User: One phenylalanine stands out on the exposed face of acyl-CoA-binding protein from Eimeriidae, because most of its neighbors are charged or polar. How does a nanobody deal with a spot like that? Here are the sequences.
Target: MLSEFEKAVEFVRKPVDGHSPSTAQKLRFYGLYKQATVGDNETPEPSFYQLEAKQKWKAWADFKGMDKEAAQQEYIKELDKSTPNWREHTQ
Starting nanobody: QVQLQESGGGLVQPGGSLRLSCAASGSPIGDYRNGWYRQPPGKQREWVATIAESGRIFYADSVKGRFAISRDNAKNTVYLQMNDLKPEDTAVYYCNANRNGVKSWGQGTQVTVSS

The predicted pose of the binder on its target:
């Protein structure tokens, strides 16, 4: 039995609605996911030429200090806002 | 280790203010990541605000601009200033202290916002 957070993560990875999130939304989901599952970003910042890696690194680092439960709840709230009926497509 | 006790809840009219206190004993509160959560009637506990060990602060969108979390290490106390209170803020408010994934919770204080 998946938790509500795990169901939300699964939906974000394989959405059934066909509407793709923006790049900014994808990064926000990624950052919240990492904060919710790993916790604070303690990794070194990638080099300037590693553009995608720096964006993901920053998206995660922006939540440093938020505890995992808070990050899980924020992940779900972000999905609720972007896709209000997402729960109808998960089993 | 750390023990937490909330206080400052009560009945207040919409638009009013309350200040919640979370007094800690047994350990310095500044060594912990501190949060406020609330449980509205018949609903799951929801996150309200966090103050990290570093002093970095986060708020849930529903309370941004109305609530302010702070910490006084000398008094070993975390505060939640709640302004412009609305009926949907009605809940039992809990503070917590989190260190290395180990959480301590207070017993809660009731906030009721009603005409």
């Amino acid at each position: 039995m998946l938790s509500e957070f795990e169901k939300a993560v699964e939906f974000v990875r394989k959405p059934v609605d066909g509407h793709s999130p923006s790049t900014a939304q994808k990064l926000r989901f990624y950052g919240l996911y990492k904060q919710a599952t790993v916790g604070d970003n303690e990794t070194p910042e990638p080099s300037f030429y590693q553009l995608e890696a720096k964006q993901k690194w920053k998206a995660w680092a922006d939540f440093k200090g938020m505890d995992k439960e808070a990050a899980q709840q924020e992940y779900i709230k972000e999905l609720d806002k972007s896709t209000p009926n997402w729960r109808e497509h998960t089993q | 280790q750390v023990q937490l006790q909330e206080s400052g809840g009560g009945l207040v009219q919409p638009g009013g203010s309350l200040r919640l206190s979370c007094a800690a004993s047994g350990s310095p509160i500044g060594d912990y990541r501190n949060g406020w959560y609330r449980q509205p009637p018949g609903k799951q506990r929801e996150w309200v605000a966090t103050i990290a060990e570093s002093g970095r602060i986060f708020y849930a969108d529903s309370v941004k601009g109305r609530f302010a979390i702070s910490r006084d290490n000398a008094k070993n106390t975390v505060y939640l200033q709640m302004n412009d209170l609305k009926p949907e803020d009605t809940a039992v408010y809990y503070c917590n202290a989190n260190r290395n994934g180990v959480k301590s919770w207070g017993q809660g204080t009731q906030v009721t916002v009603s005409s």

Reply: That phenylalanine is the target's F63. In the starting model the binder's F58, in CDR2, rests on it and on the target's K64, G65 and M66. Around this greasy patch the contacts are mostly charged: the binder's R33 (CDR1) pairs with the target's D40, while its R45 (framework) and K103 (CDR3) pair with the target's E69. The binder's W47 (framework) covers the target's M66 and A70. Numbers simply count along each chain. Everything said here about structure and binding is computed, not measured in a laboratory.

User: Start with F58, then. Is binding to the target worse or better with F58->Y?

Reply: Worse, and by a wide margin, in the prediction. The model finds no placement it trusts, so new contacts can't be read. The added hydroxyl probably suits this greasy patch poorly. The starting design stays the parent.

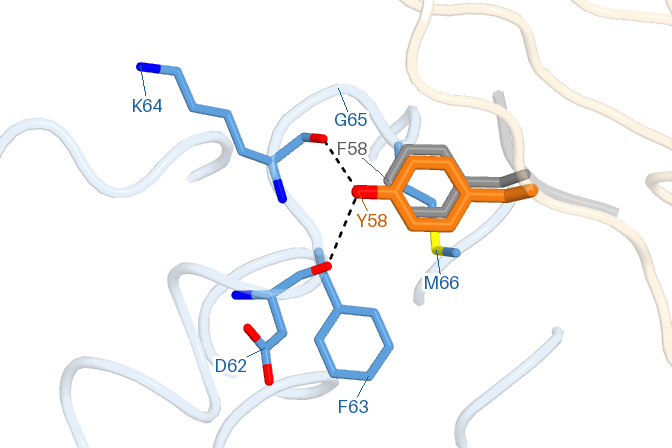
F58->Y in close-up, with the old side chain gray, the new one orange and the target's D62, F63, K64, G65 and M66 blue. In every panel, a dashed line is a polar contact in that particular model; a bond that most other predictions lack is treated as absent in the text.

User: R56, also in CDR2, uses its side chain to hydrogen-bond to the backbone of the target's A61, D62 and K64, and it lies against D62. Does binding survive R56->H intact?

Reply: No, it is predicted to weaken. H56 only grazes the target's D62 and K64, and the binder's R33 loses its hydrogen bond to the backbone of the target's G65. Histidine is shorter and less reliably charged, which may be why it can't stand in. The parent is unchanged.

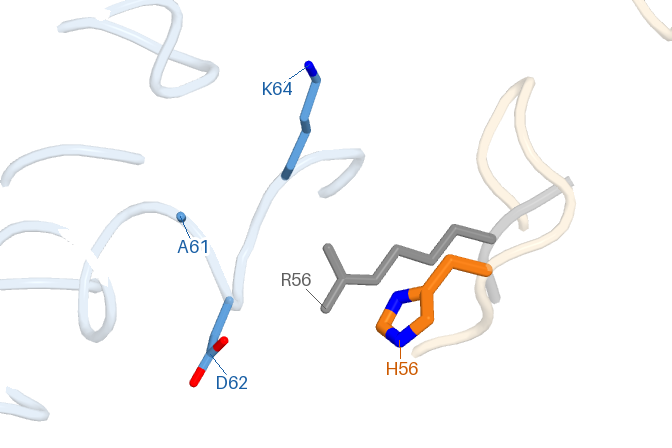
R56->H beside the target's A61, D62 and K64.

User: What about something smaller at the same place? Would you expect R56->S to loosen this binder's hold on the target?

Reply: Yes, the computed hold loosens. S56 keeps only a slight touch on the target's K64, and the hydrogen bonds to the target's backbone are gone. Serine is polar but probably too short to replace them. The parent stands.

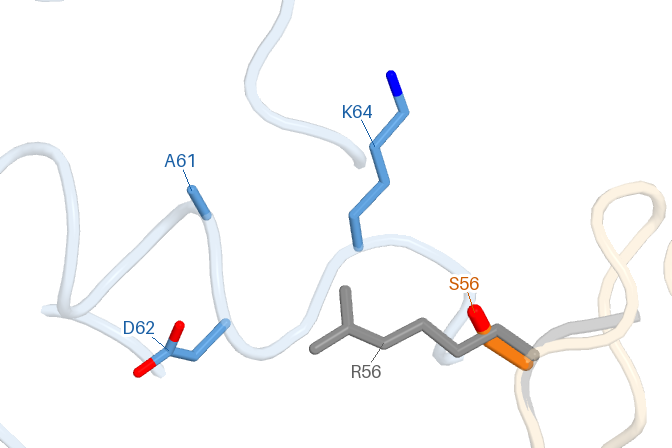
R56->S beside the target's A61, D62 and K64.

User: Back to F58, which sits on the target's F63, K64, G65 and M66. Up, down or flat: how does F58->R affect binding?

Reply: Down, steeply, as modelled. Again there is no placement to trust, so the contacts say nothing. A likely reason is that a charged side chain is a poor partner for the target's F63 and M66, with K64's like charge close by. The parent stays.

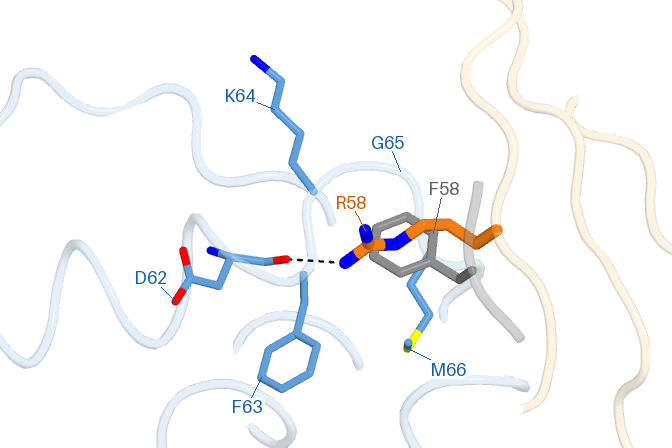
F58->R beside the target's D62, F63, K64, G65 and M66.

User: In CDR1, R33 pairs with the target's D40, hydrogen-bonds to the backbone of G65 and lies against G65 and D67. Is R33->D an upgrade?

Reply: No, a large predicted downgrade, once more without a reliable pose. The substitution swaps a positive charge for a negative one near the target's D40 and D67, so repulsion is the probable cause. The parent is kept.

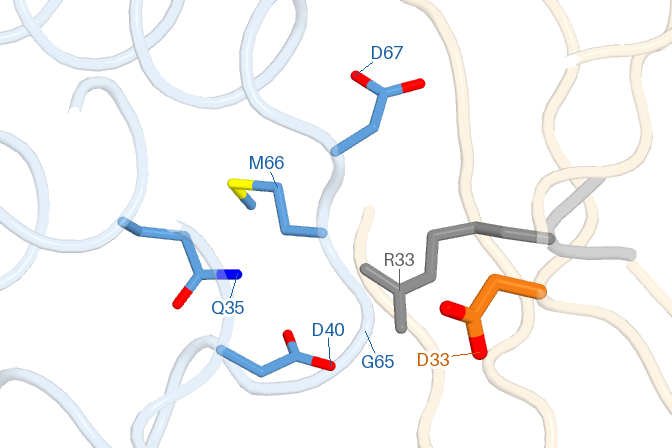
R33->D beside the target's Q35, D40, G65, M66 and D67.

User: Now CDR3, where N96 makes only slight contact with the target's D67. Is binding worse or better with N96->F?

Reply: Better, by prediction, so N96->F is carried forward into a new parent. F96 itself still only brushes D67. The changes are elsewhere: the binder's K103 now also pairs with the target's D67, and Y37 (framework) gains a hydrogen bond to the backbone of A70. In exchange, R33 loses its contacts with G65 and D67, and R56 its bond to K64. The contacts move both ways, so they don't clearly explain the gain.

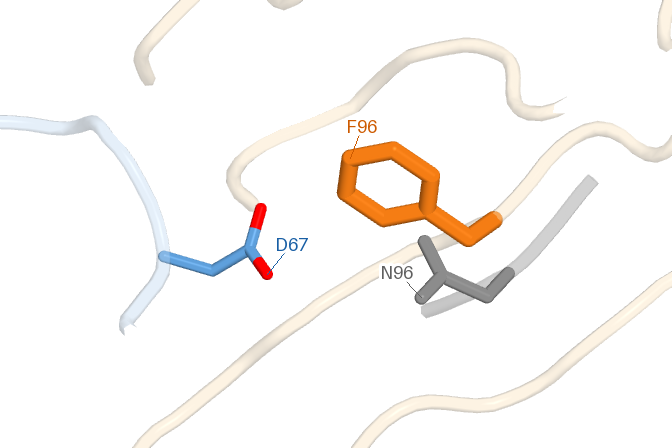
N96->F beside the target's D67.

User: I57, in CDR2, has no steady contact with the target. Does binding survive I57->T intact?

Reply: No, it is expected to weaken. T57 doesn't reach the target either, so the contacts leave this result unexplained. The parent, with F96, stays.

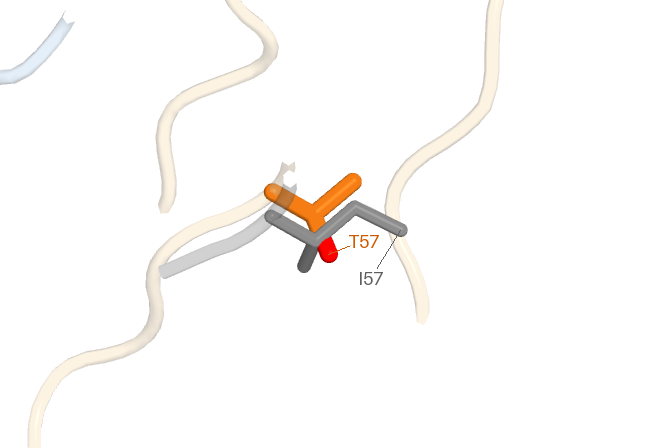
I57->T in CDR2, with no target residue close enough to be drawn.

User: F96 only brushes the target's D67. Would F96->W, a larger aromatic, loosen the hold?

Reply: Yes, the predicted hold loosens. W96 does rest more fully on the target's D67, and R33 regains its hydrogen bond to the backbone of G65, but K103 no longer lies against D67. The extra bulk may crowd K103, though that is a guess. F96 remains in the parent.

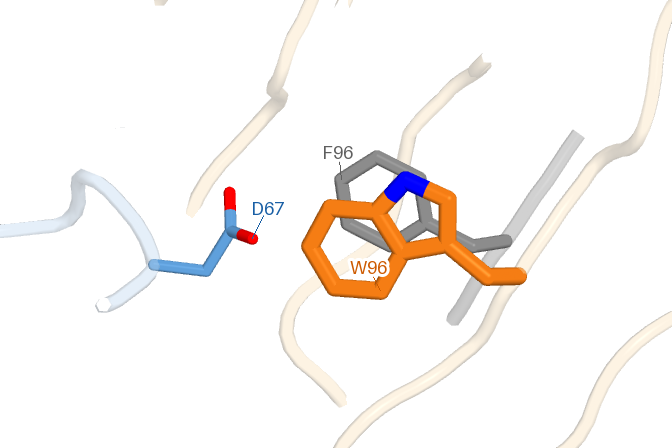
F96->W beside the target's D67.

User: With F96 in place, F58 still covers the target's F63, K64, G65 and M66. Up, down or flat for F58->Y in this parent?

Reply: Down, and again far down, in the prediction. No trustworthy pose comes back here either. The same inference holds: a polar hydroxyl probably fits badly in this patch. The parent doesn't change.

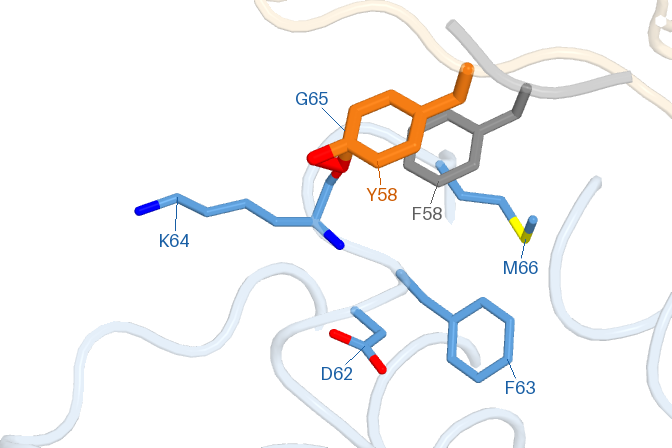
F58->Y in the F96 parent, beside the target's D62, F63, K64, G65 and M66.

User: G101, in CDR3, has no side chain to offer and no steady contact with the target. Is G101->D an upgrade?

Reply: Yes, a predicted upgrade, and D101 joins F96 in the parent. The new residue forms a salt bridge with the target's K68. Opposite charges meeting where there was no contact before is the likely reason.

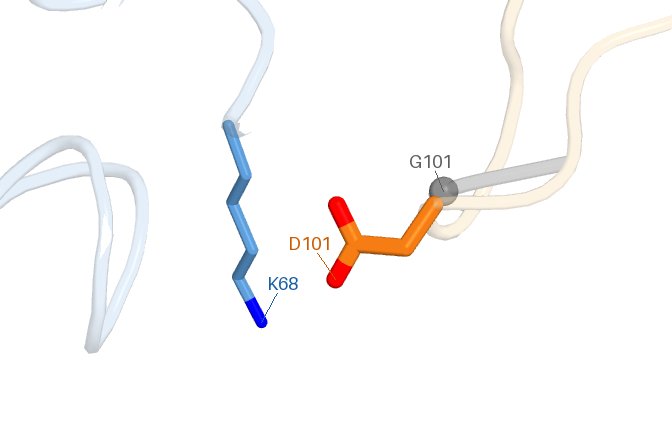
G101->D beside the target's K68.

User: Does D101 need its charge? Is binding worse or better with D101->L, which gives up the salt bridge to the target's K68?

Reply: Much worse, according to the model. L101 barely meets K68, and although the binder's A52 (CDR2) now rests on the target's G65, that doesn't make up for it. A greasy side chain can't pair with a lysine's charge, which probably accounts for the loss. D101 stays.

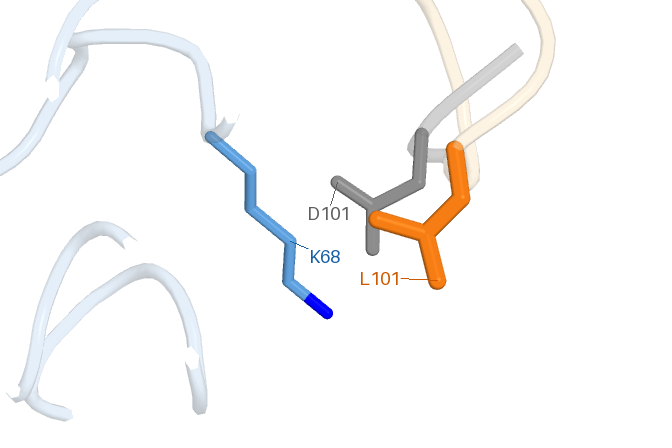
D101->L beside the target's K68.

User: T50, in CDR2, lightly touches the target's G65 and D67. Does binding survive T50->V intact?

Reply: Yes, and it is predicted to improve, so V50 enters the parent alongside F96 and D101. V50 rests on the target's D67. R33 now hydrogen-bonds to the backbone of G65 and M66, and W47 extends onto Q73. Valine is about threonine's size but less polar, which may let it pack more closely.

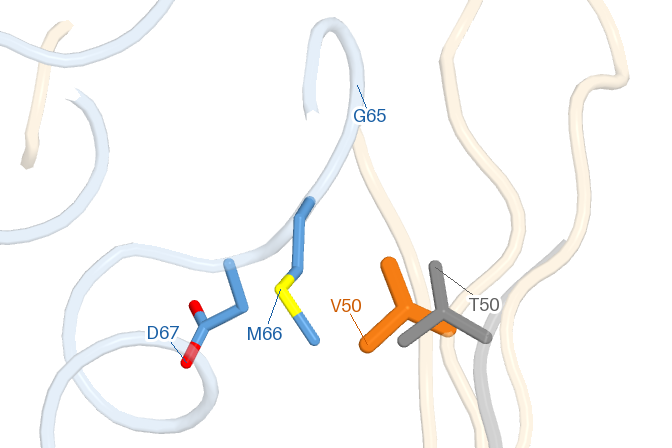
T50->V beside the target's G65, M66 and D67.

User: In this parent, R56 hydrogen-bonds to the backbone of the target's D62 and K64. Would R56->E loosen the hold?

Reply: Yes, the computed hold loosens greatly. E56 just grazes the target's K64. The binder's N98 (CDR3) gains a hydrogen bond to D67 and D101 lies closer on K68, yet neither rescues it. Placing a negative charge near the target's D62 is a plausible cause. R56 stays.

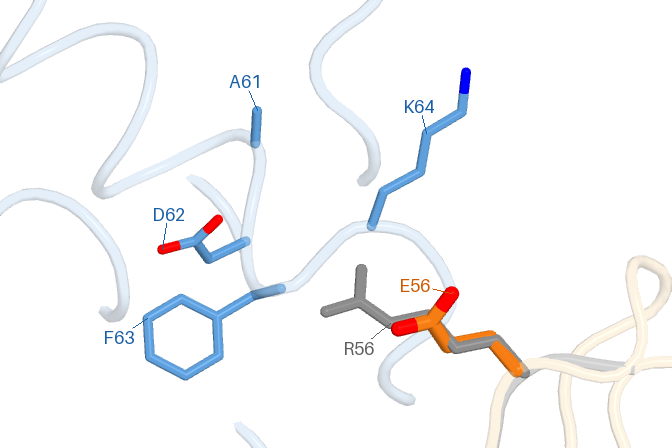
R56->E beside the target's A61, D62, F63 and K64.

User: F58 still rests on the target's F63, K64, G65 and M66. Up, down or flat for F58->L, which stays greasy but loses the ring?

Reply: Down, in the prediction, though not as far as with tyrosine or arginine. L58 keeps the target's F63 and M66 but gives up K64 and G65. R33 also loses its bond to the backbone of M66, and A52 its contact with G65. The smaller, ringless side chain probably covers less of the patch. F58 stays.

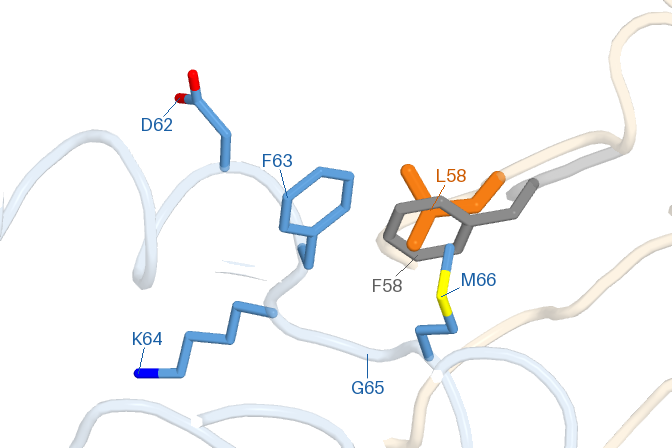
F58->L beside the target's D62, F63, K64, G65 and M66.

User: R33 pairs with the target's D40 and hydrogen-bonds to the backbone of G65 and M66. Is R33->G an upgrade?

Reply: No, a large modelled downgrade. G33 scarcely meets the target's G65, and the whole binder shifts: R45 loses its backbone hydrogen bond to Q73 and W47 its packing on M66, while V50 picks up M66. Losing the positive charge opposite D40 is the likely trigger. R33 stays.

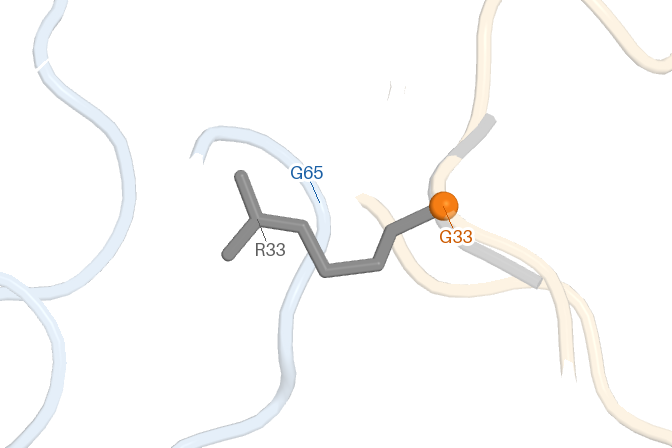
R33->G beside the target's G65, with the old binder laid onto the new pose.

User: D101 pairs with the target's K68 in the V50 parent too. Is binding worse or better with D101->L here?

Reply: Far worse, as predicted. L101 has no steady contact with the target at all, which again fits the loss of a charge pair. The parent keeps D101.

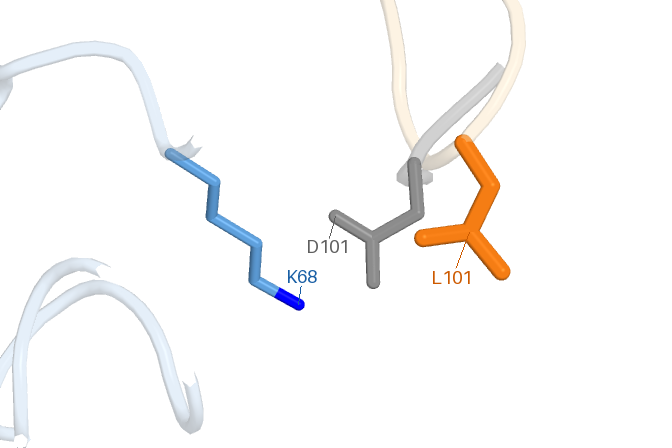
D101->L in the V50 parent, beside the target's K68.

User: R56 holds the backbone of the target's D62 and K64. Does binding survive R56->Y intact?

Reply: No, it is expected to weaken. Y56 makes no steady contact with the target, so its ring evidently doesn't replace the arginine's hydrogen bonds in the model. The parent is unchanged.

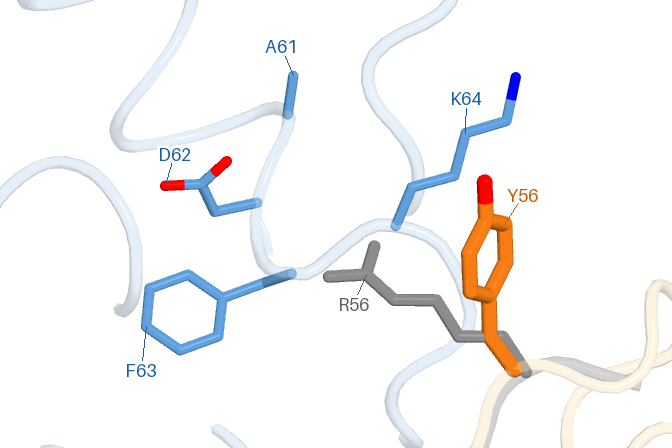
R56->Y beside the target's A61, D62, F63 and K64.

User: And an acid in place of F58, on the target's F63, K64, G65 and M66? Would F58->D loosen the hold?

Reply: Yes, very much, by prediction, and no reliable pose emerges. Even with the target's K64 nearby, a small charged side chain is probably a poor cover for F63 and M66. F58 stays.

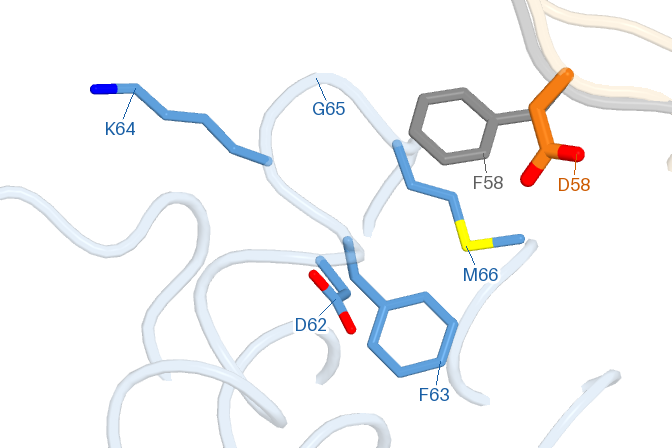
F58->D beside the target's D62, F63, K64, G65 and M66, with the variant laid onto the earlier design's pose.

User: R56 once more, with its hydrogen bonds to the backbone of the target's D62 and K64. Up, down or flat for R56->T?

Reply: About flat, in the prediction. T56 only skims the target's K64, so the contacts would suggest a loss that the model doesn't show, and they don't explain why. With no gain, the parent keeps R56.

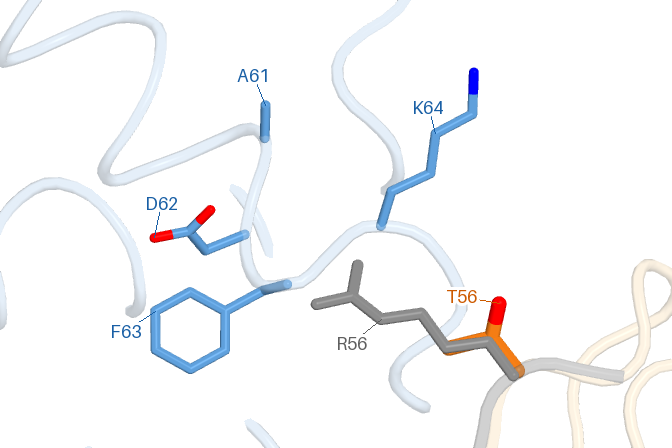
R56->T beside the target's A61, D62, F63 and K64.

User: Which design is the best overall, then?

Reply: The parent carrying N96->F, G101->D and T50->V, predicted to bind far better than the starting design.
Final nanobody: QVQLQESGGGLVQPGGSLRLSCAASGSPIGDYRNGWYRQPPGKQREWVAVIAESGRIFYADSVKGRFAISRDNAKNTVYLQMNDLKPEDTAVYYCFANRNDVKSWGQGTQVTVSS

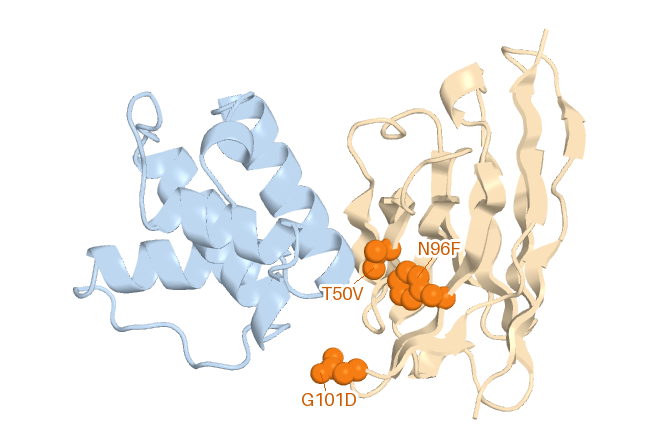
The whole final complex, with the target pale blue, the binder pale orange and the side chains that differ from the start as orange spheres.

User: So what does this target want from a binder?

Reply: The predictions favor a greasy center ringed by matched charges. At 58, keep phenylalanine against the target's F63 and M66: leucine is a partial substitute, while tyrosine, arginine and aspartate all cost a great deal. At 33, keep arginine for the target's D40, since both an acid and glycine fare very badly.

At 101, an acid to meet the target's K68 is favored, and leucine fails in both parents tried. At 50, small and greasy valine is preferred to threonine beside D67. At 96, phenylalanine is favored over asparagine and tryptophan, for reasons the contacts leave unclear.

Position 56 is more forgiving. Arginine is a sound choice, threonine looks equal in the final parent, histidine, serine and tyrosine are worse, and glutamate is the one to avoid. I57 is better left alone than changed to threonine, even though it doesn't touch the target. R45, W47 and K103 also carry modelled contacts, but no substitution tests them, so their importance remains an inference.